# Editing an antibody against a plasmid stabilization protein

The target is a plasmid stabilization protein from Verrucomicrobiae: MTYEFHPAAEQEYADAAHWYEDQVEGLGGRFAAAIGQAVMSILKEPGRFQHLGDGLRVFRLNRWPYKLYYGYDQGGSHIRIVCVMHQKRQPEYWMERLRR

The starting antibody Fv, numbered sequentially along its heavy (H:) and light (L:) chains, with unprefixed residues belonging to the target: VH: QVQLQESGGDLVKPGGSLRLSCAASGFTFSDYWMNWVRQAPGKGLEWLSSISNDGDITNYADSVKGRFTISRDNAKNSLYLQMNSLRAEDTAVYYCARTYLEDDPFSPLGYWGQGTLVTVSS VL: QSALTQPPSASGSPGQSVTISCTGTSSDVGSQGWVSWYQQHPGKAPKLMIYEVSKRPSGVPDRFSGSKSGNTASLTVSGLQAEDEADYFCSSILVSLRTVFGGGTKLTVL

The two are predicted to dock like this:
Amino acid sequence: MTYEFHPAAEQEYADAAHWYEDQVEGLGGRFAAAIGQAVMSILKEPGRFQHLGDGLRVFRLNRWPYKLYYGYDQGGSHIRIVCVMHQKRQPEYWMERLRR
Amino acid sequence: QVQLQESGGDLVKPGGSLRLSCAASGFTFSDYWMNWVRQAPGKGLEWLSSISNDGDITNYADSVKGRFTISRDNAKNSLYLQMNSLRAEDTAVYYCARTYLEDDPFSPLGYWGQGTLVTVSS
Amino acid sequence: QSALTQPPSASGSPGQSVTISCTGTSSDVGSQGWVSWYQQHPGKAPKLMIYEVSKRPSGVPDRFSGSKSGNTASLTVSGLQAEDEADYFCSSILVSLRTVFGGGTKLTVL
């Protein structure tokens, strides 16, 4: 099984962490830790979290207004984080990432 | 006492293949992510690949993706690196390394082998 | 290639303190607590000195300390001793699970 983080999703994570650090010193690091725990949970049990159809799943961060959208095919050959999205946004802007 | 011992380094021609092994002892091998890191002579460290404790998850640096394959055999306490399509720039000392923390893909590399030299030359 | 920038050299006299910088981006050093430092003596494998920005593994003396501000991590070696003369590499682990290293800093004890 392979694991990838879409470059655009990595940038969304970095931007969010930077924004939190600008608000309060150390807050960006706490957000990064929460994303790391989410990745660890997905890697351990990639089929555990809410399925949205066509192998797309969502992990909702506890106590942060962010979601991780990821692809996980049946048979478990590949995990790809496609978006780190603020819960107030709409998903249409990242849907093309699912096409490769 | 944690021990890691690399073997299989050799002189090979460009385009050749080589398989490195790393024998582990002194800890429960199946509890830790394992890594390969290389260092060209007189140069810095370059991370190459990691593999999860059960072998299910693998990651590669762009410089080796598609040419190198990491694998492990937990029954034999062994880590492997299959290197294909070798190039002159692959000449380096190759280290196997265990994570400091168990079952943590974000852990730094707490224990390192002595390294094995791979030379790719005409 | 290294994504993290270190000065190529640093120096200090015995008993002094030396700080080595490691500058990255908001997507690595600036955003995460997965910054580590390795010491490497000539002909030897690297040794982990600092992890998670400022934590010391068991057996590493407390004169080695780490910190981070913005996109720059720092390793401080206080009470400098002759055996501290070595190469020092910073490292960060990305959310993609790729590890990146700095180019290394040669620390000379004068």
């Amino acid at each position: 099984m392979t694991y990838e983080f879409h470059p655009a999703a990595e940038q969304e994570y970095a931007d969010a962490a930077h924004w939190y650090e600008d608000q309060v010193e150390g807050l960006g690091g706490r957000f990064a830790a929460a994303i790391g725990q989410a990745v660890m949970s997905i890697l351990k049990e990639p089929g555990r979290f809410q399925h949205l159809g066509d192998g797309l799943r969502v992990f909702r961060l506890n106590r942060w207004p962010y979601k991780l959208y990821y692809g996980y095919d049946q048979g478990g050959s590949h995990i790809r984080i496609v978006c780190v999205m603020h819960q107030k946004r709409q998903p249409e802007y990242w849907m093309e990432r699912l096409r490769r | 006492q944690v021990q890691l011992q690399e073997s299989g380094g050799d002189l090979v021609k460009p385009g050749g293949s080589l398989r490195l092994s790393c024998a582990a002892s002194g800890f429960t091998f199946s509890d830790y992510w394992m890594n390969w890191v290389r260092q060209a002579p007189g140069k810095g460290l370059e991370w190459l690949s990691s593999i999860s404790n059960d072998g299910d998850i693998t990651n590669y640096a762009d410089s080796v993706k598609g040419r190198f394959t990491i694998s492990r055999d937990n029954a034999k306490n062994s880590l492997y690196l299959q290197m294909n399509s070798l190039r002159a720039e692959d000449t380096a000392v190759y280290y196997c390394a265990r994570t400091y923390l168990e079952d943590d893909p974000f852990s730094p590399l707490g224990y390192w082998g002595q390294g094995t030299l791979v030379t790719v030359s005409s | 290639q290294s994504a993290l920038t270190q000065p190529p050299s640093a120096s200090g006299s015995p008993g002094q303190s030396v700080t080595i910088s490691c500058t990255g981006t908001s997507s690595d050093v600036g955003s995460q607590g997965w910054v580590s430092w390795y010491q490497q003596h000539p002909g030897k494998a690297p040794k982990l000195m600092i992890y998670e920005v400022s934590k010391r593994p068991s057996g590493v003396p407390d004169r080695f300390s780490g910190s981070k501000s913005g996109n720059t991590a720092s390793l401080t070696v206080s009470g400098l001793q002759a055996e501290d003369e070595a190469d020092y590499f910073c490292s960060s682990i990305l959310v993609s699970l790729r590890t990146v290293f700095g180019g290394g800093t040669k620390l000379t004890v004068l």

All structures and effects on binding here are computed predictions, presumably reasonable guesses but not measurements.

## Design 1

L:Val95 rests against Phe5, Glu10 and Tyr13 and makes a backbone hydrogen bond to Tyr3, which L:Leu97 also touches. What does L:V95K + L:L97F do?

The pair is predicted to destabilize the complex greatly. No reliable pose emerges, so the new contacts are unknown. Lysine may be costly beside largely aromatic surface, or phenylalanine may crowd Tyr3.

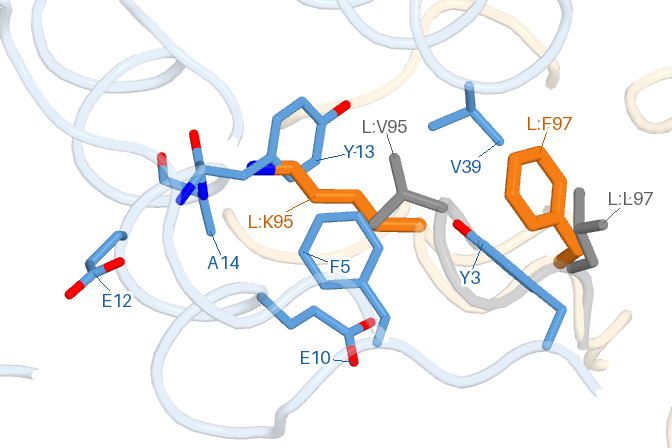
L:V95K + L:L97F is overlaid on the earlier pose, with old side chains gray, new ones orange, and target residues including Tyr3, Phe5 and Tyr13 blue. In every panel, a dashed line is a polar contact in that particular model; the text counts only contacts that most of the models share.

## Design 2

H:Asp56 pairs its backbone with that of Met1, and L:Leu97 lies against Tyr3. How does H:D56I + L:L97A fare?

Computed binding goes down sharply, and the antibody cannot be placed with confidence. A backbone bond does not in itself require aspartate, so suspicion leans toward alanine, which may be too short to cover Tyr3.

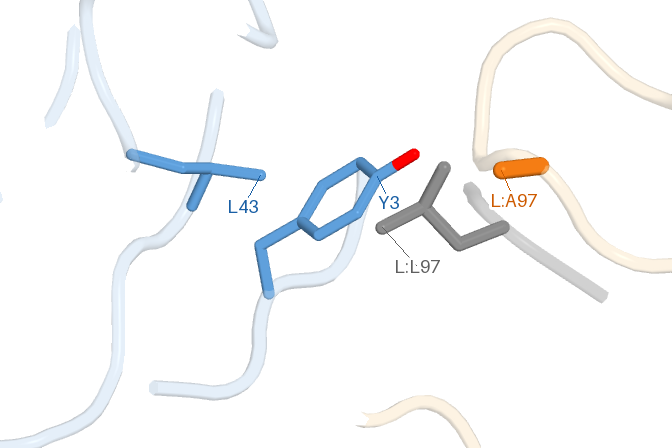
L:L97A is shown with Tyr3 and Leu43.

## Design 3

H:D103L + L:L97T replaces an aspartate that forms a salt bridge with Lys44 and the leucine beside Tyr3. What follows?

This is a far poorer predicted binder, with no dependable pose. Leucine cannot form the salt bridge, and threonine offers Tyr3 less nonpolar surface. Either loss could matter.

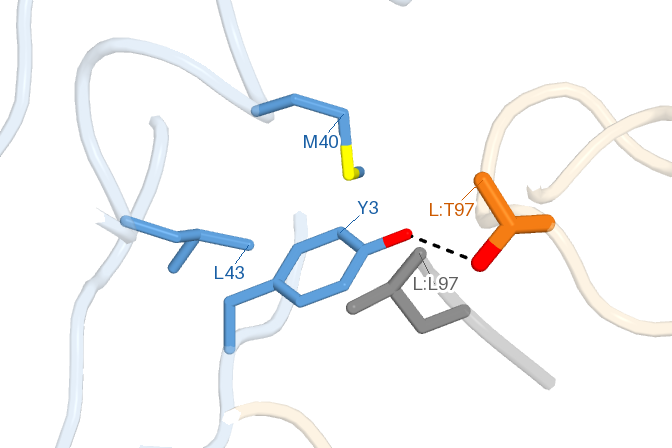
L:L97T appears with Tyr3, Met40 and Leu43.

## Design 4

L:Ser31 touches Tyr13 and hydrogen-bonds to it through the backbone, while L:Leu97 meets Tyr3. What is expected of L:S31D + L:L97R?

The edits are expected to hurt badly, and the arrangement of the complex becomes uncertain. Both put charge beside aromatic residues, where shedding water may cost more than any new contact repays.

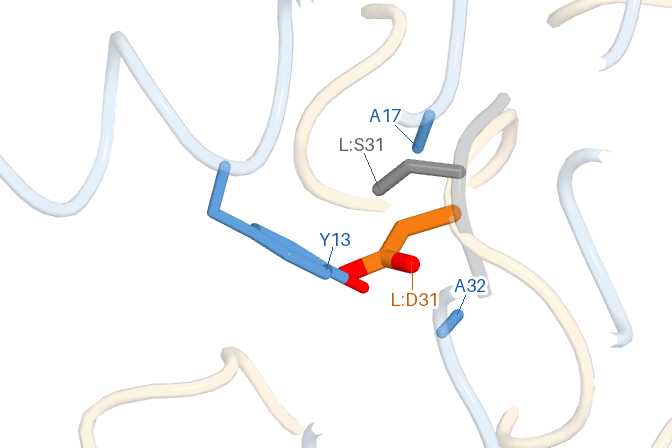
L:S31D is overlaid on the earlier pose near Tyr13, Ala17 and Ala32.

## Design 5

H:Ile57 leans on Leu43, and H:Asp103 pairs with Lys44. Where does H:I57N + H:D103M lead?

The combination is predicted to be severely damaging and yields no trustworthy pose. Polar asparagine is probably a poor partner for Leu43, though the loss of aspartate's charge could also contribute.

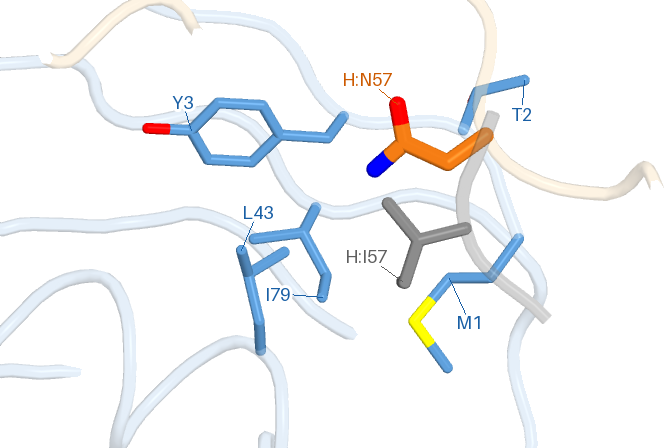
H:I57N is shown with Met1, Tyr3, Leu43 and Ile79.

## Design 6

H:Asp104 only grazes Met40, whereas L:Leu97 sits against Tyr3. What comes of H:D104N + L:L97Y?

Computed binding goes far down, without a convincing pose. Aspartate to asparagine is a modest change at a marginal contact, so the bulky tyrosine is the likelier cause. Every replacement of L:Leu97 has accompanied a large drop, which suggests a snug fit, although none was made alone.

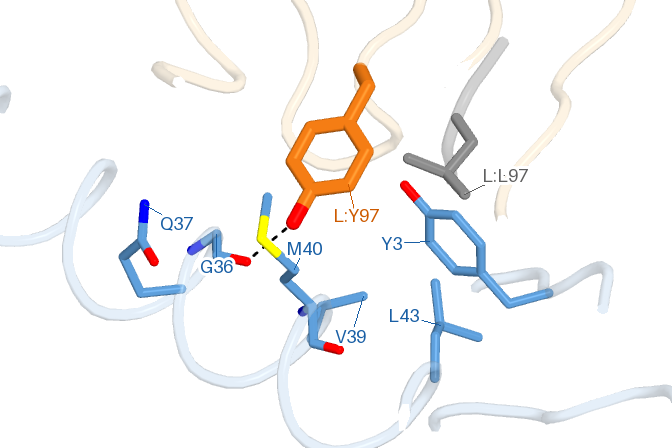
L:L97Y appears with Tyr3, Val39, Met40 and Leu43.

## Design 7

H:Thr58 brushes Met1, and L:Ser31 contacts Tyr13, including through a backbone hydrogen bond. How does H:T58Q + L:S31Y compare with the starting design?

It is a better predicted binder and becomes the working design. H:Gln58 hydrogen-bonds to the backbone of Met1, in the target's first strand, through both backbone and side chain. L:Tyr31 gives up the bond to Tyr13 but reaches Ala17 and Gly28, small helical residues that plausibly leave room for a flat ring. Either edit, or both, may supply the gain.

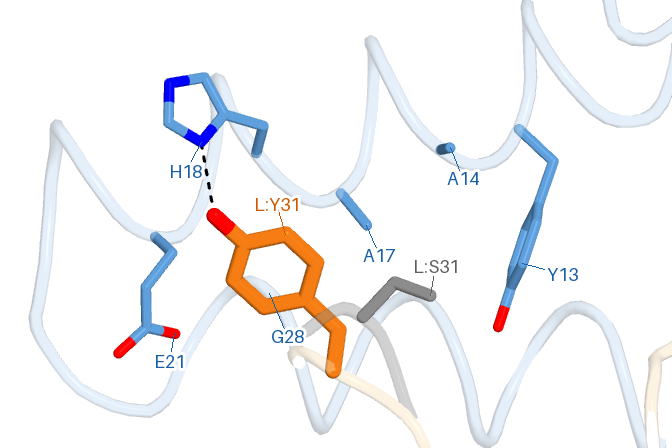
L:S31Y is shown with Tyr13, Ala17, His18 and Gly28.

## Design 8

H:Ile57 now touches Met1 and Leu43, while L:Ser27 skims Glu10 and Ala14. What does H:I57R + L:S27N do?

The pair is predicted to destabilize the complex severely, leaving no reliable pose. As in design 5, a polar side chain replaces H:Ile57, which hints that its hydrophobic neighbours need a nonpolar partner.

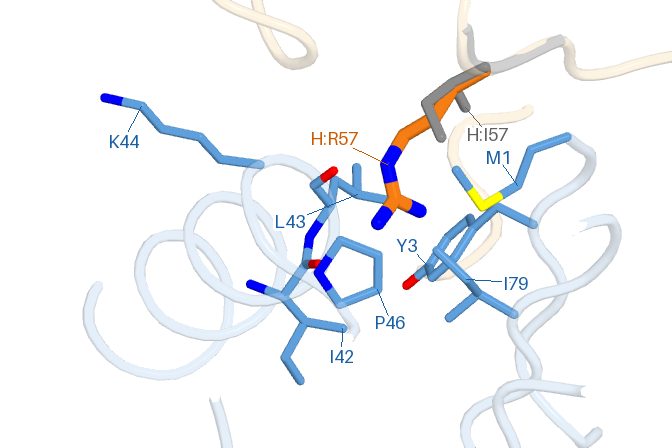
H:I57R is overlaid on the earlier pose near Met1, Leu43 and Lys44.

## Design 9

H:Asn59 scarcely reaches Tyr3. L:Val95 bonds to that residue through its backbone and nestles among Phe5, Glu10 and Tyr13. What about H:N59L + L:V95K?

These edits are expected to hurt greatly, and the antibody has no clear placement. Lysine has now accompanied a large drop with different partner edits, so this site probably resists a buried charge, even with Glu10 nearby.

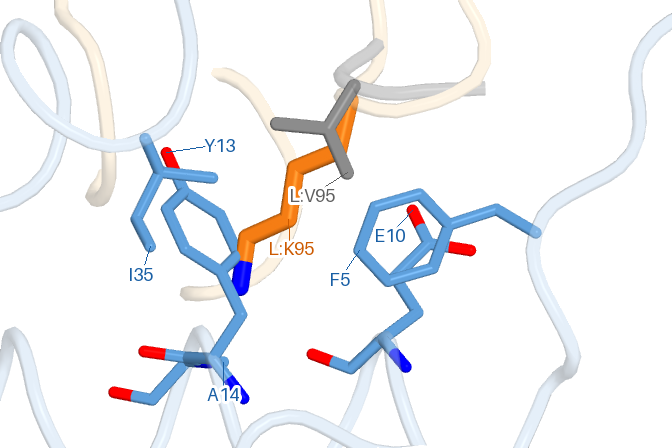
L:V95K is overlaid on the earlier pose among Phe5, Glu10, Tyr13 and Ile35.

## Design 10

L:G33P + L:V95P replaces a glycine with no lasting target contact and the valine beside Tyr3, Phe5, Glu10 and Tyr13. How does the complex respond?

Computed binding goes up, and both prolines join the working design. L:Pro33 meets Ala33. L:Pro95 keeps the backbone bond to Tyr3 and fits against Phe5, Tyr13 and Ile35. Elsewhere, L:Ser96 reaches Phe5, L:Ser69 bonds to Glu25, and H:Gln58 trades its side-chain bond to Met1 for backbone pairing with Tyr3.

Proline's compact, nonpolar ring may suit these surfaces while stiffening the loops, but the share of each edit is unknown.

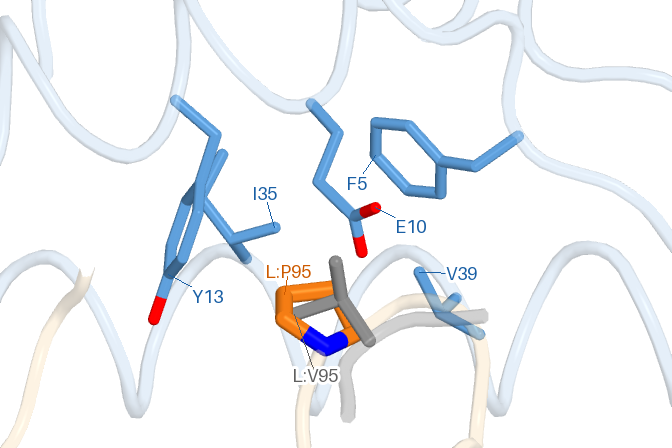
L:V95P is shown with Phe5, Tyr13 and Ile35.

## Design 11

H:Pro105 rests on Met40, and L:Leu94 lightly touches Glu10. What is the effect of H:P105A + L:L94Y?

The pair is predicted to be advantageous and is carried forward. Local contacts do not explain why, since H:Ala105 still meets Met40 and L:Tyr94 only grazes Glu10. The interface may settle a little differently: H:Trp33 regains Leu43, L:Tyr31 adds Tyr13, L:Pro33 shifts from Ala33 to Ala32, and L:Ser69 releases Glu25.

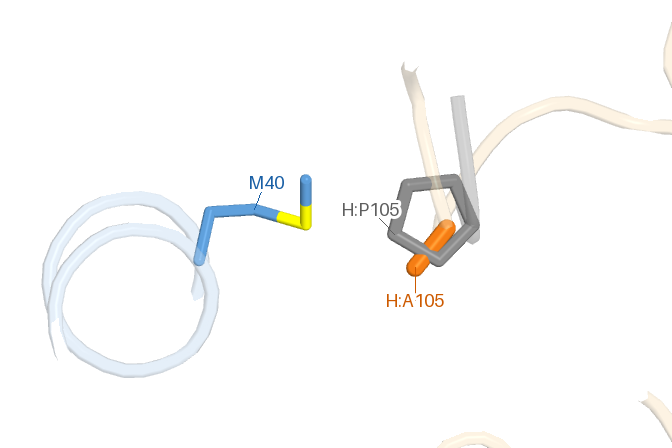
H:P105A appears beside Met40.

## Design 12

L:Tyr31 now spans Tyr13, Ala14, Ala17, His18, Glu21 and Gly28, while L:Trp34 covers Ala32, Ala33 and Gly36. How does L:Y31L + L:W34Y fare?

It is a poorer predicted binder than the working design. L:Leu31 keeps only Ala17 and Glu21, L:Tyr34 hardly reaches Ala33, and H:Trp33 loses Leu43. Helical faces rich in alanine and glycine probably favor broad rings, and both edits shrink the side chain.

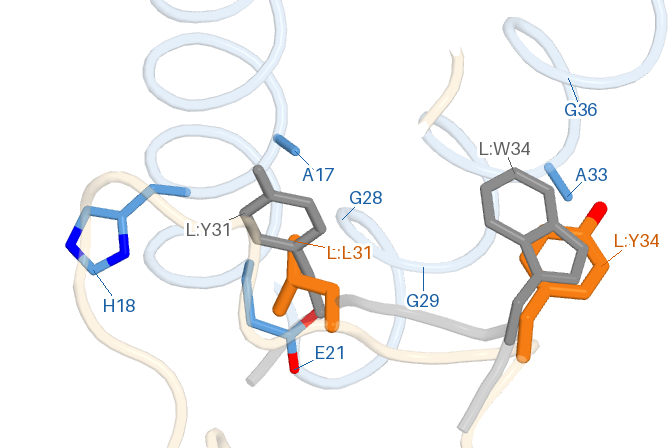
L:Y31L + L:W34Y is shown with Ala17, Glu21, Ala33 and Gly36.

## Design 13

H:Asp103 by now merely brushes Met40, whereas H:Phe106 lies across Gly36, Val39 and Met40. What follows from H:D103V + H:F106L?

Computed binding goes down. H:Val103 makes no consistent contact, H:Leu106 retains only Gly36, and H:Trp33 slips off Leu43. Leucine is hydrophobic but seems to lack the reach of the phenyl ring, though the valine may share the blame.

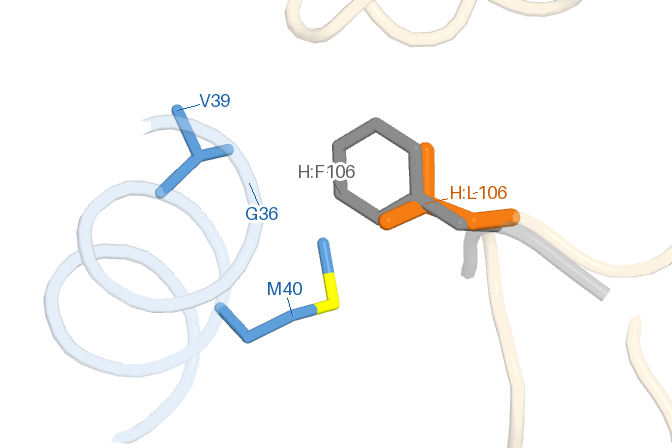
H:F106L appears with Gly36, Val39 and Met40.

## Design 14

H:Asp56 pairs with the backbone of Met1, and L:Tyr31 covers the helical patch around Ala17. What does H:D56T + L:Y31E do?

The change is expected to hurt. H:Thr56 preserves the backbone bond. L:Glu31 hydrogen-bonds to His18 and touches Glu21, but abandons Tyr13, Ala14, Ala17 and Gly28. The new polar bonds apparently do not repay the lost coverage, and Glu21 may repel the added negative charge.

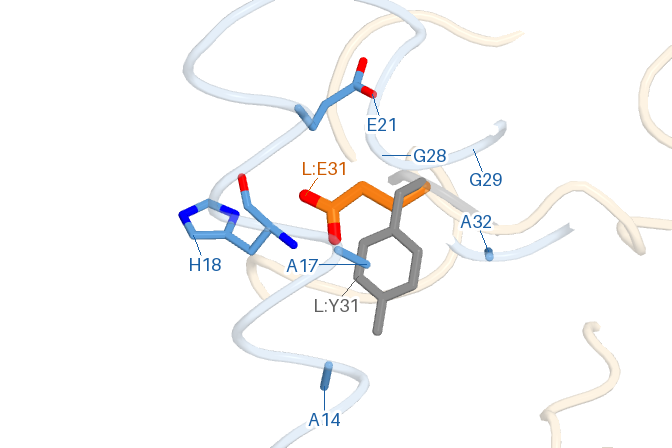
L:Y31E is shown with Ala17, His18, Glu21 and Gly28.

## Design 15

H:Ile57 contacts Met1 and Leu43, and L:Ser26 hydrogen-bonds to His18. Where does H:I57V + L:S26R lead?

The edits are predicted to be tolerated, with binding about level, so the working design stays as it is. H:Val57 keeps both hydrophobic contacts. L:Arg26 bonds to and rests against His18 and adds a salt bridge to Asp15, while L:Tyr31 loses Glu21. The bridge may be too exposed to add much, or small gains and losses may cancel.

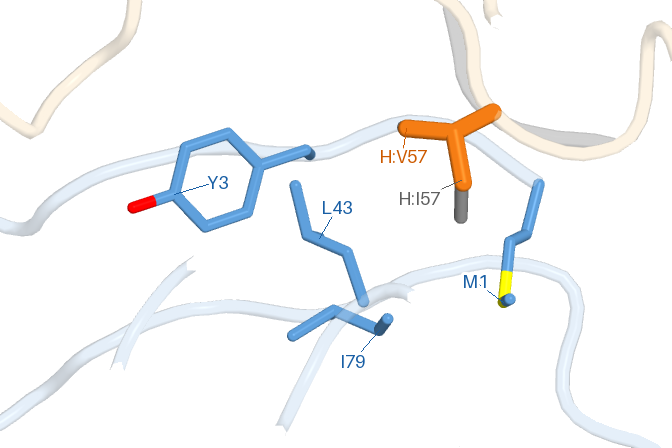
H:I57V appears with Met1, Tyr3, Leu43 and Ile79.

## Design 16

L:Ser26 bonds to His18. L:Pro95 sits against Phe5, Tyr13 and Ile35, its backbone bonded to Tyr3. What is expected of L:S26L + L:P95W?

The pair is predicted to be highly damaging. L:Leu26 touches His18 without a hydrogen bond. L:Trp95 extends to Ala9, Glu10, Val39 and Val84 but loses the bond to Tyr3. H:Gln58 also parts from Tyr3, H:Phe106 loses Val39, and a salt bridge from L:Arg98 to Glu10 breaks. Tryptophan probably acts as a wedge, gaining contacts at its neighbours' expense.

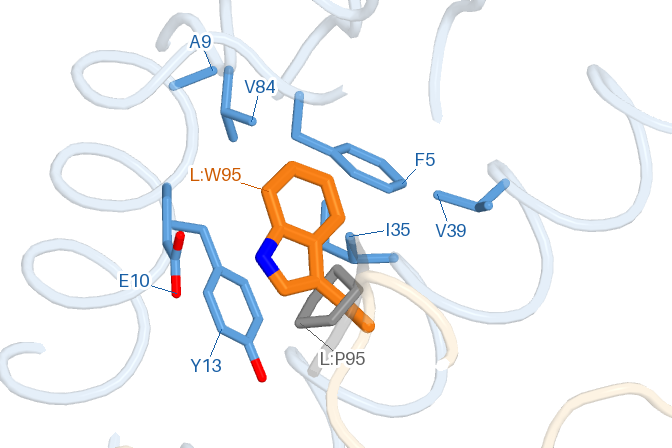
L:P95W is shown with Phe5, Tyr13, Ile35, Val39 and Val84.

## Design 17

L:Tyr31 lies over the patch around Ala17 and Gly28, while L:Tyr94 just reaches Glu10. How does L:Y31H + L:Y94L compare?

It is a poorer predicted binder and is not kept. L:His31 bonds to His18 and touches Glu21, leaving the rest of the patch, and L:Leu94 remains marginal. The smaller, more polar ring is a plausible cause, although undoing part of design 11 may matter too.

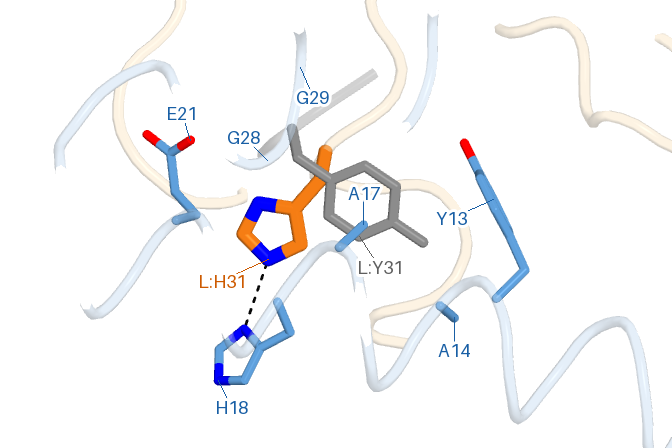
L:Y31H appears with Tyr13, Ala17, His18 and Glu21.

## The resulting antibody

Design 11 is the best overall and a far better predicted binder than the start. It carries H:T58Q + H:P105A + L:S31Y + L:G33P + L:L94Y + L:V95P.

Its sequence: VH: QVQLQESGGDLVKPGGSLRLSCAASGFTFSDYWMNWVRQAPGKGLEWLSSISNDGDIQNYADSVKGRFTISRDNAKNSLYLQMNSLRAEDTAVYYCARTYLEDDAFSPLGYWGQGTLVTVSS VL: QSALTQPPSASGSPGQSVTISCTGTSSDVGYQPWVSWYQQHPGKAPKLMIYEVSKRPSGVPDRFSGSKSGNTASLTVSGLQAEDEADYFCSSIYPSLRTVFGGGTKLTVL

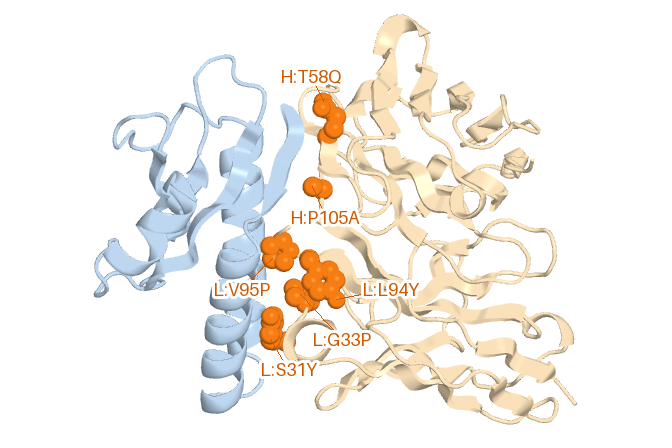
The whole final complex shows the target in pale blue and the binder in pale orange, with side chains that differ from the start as orange spheres.

## What this target wants

On the helices, the predictions favor broad aromatic side chains: L:Tyr31 over Ala17 and Gly28, L:Trp34 over Ala32, Ala33 and Gly36, and H:Phe106 across Gly36, Val39 and Met40. Compact L:Pro33 and H:Ala105 fill in beside them.

Near the first strand, they favor backbone hydrogen bonds from H:Asp56, H:Gln58 and L:Pro95, supported by nonpolar side chains of modest size. That means proline at L:95 against Phe5, Tyr13 and Ile35, leucine at L:97 against Tyr3, and isoleucine or valine at H:57, which shares Leu43 with H:Trp33. L:Ser26 and L:Arg98 add polar links to His18 and Glu10.

Because the edits come in pairs, these preferences remain inferences. The predictions argue against charge or great bulk at L:95, polar residues at H:57, replacing L:Leu97, and shrinking the aromatic side chains that cover the helices.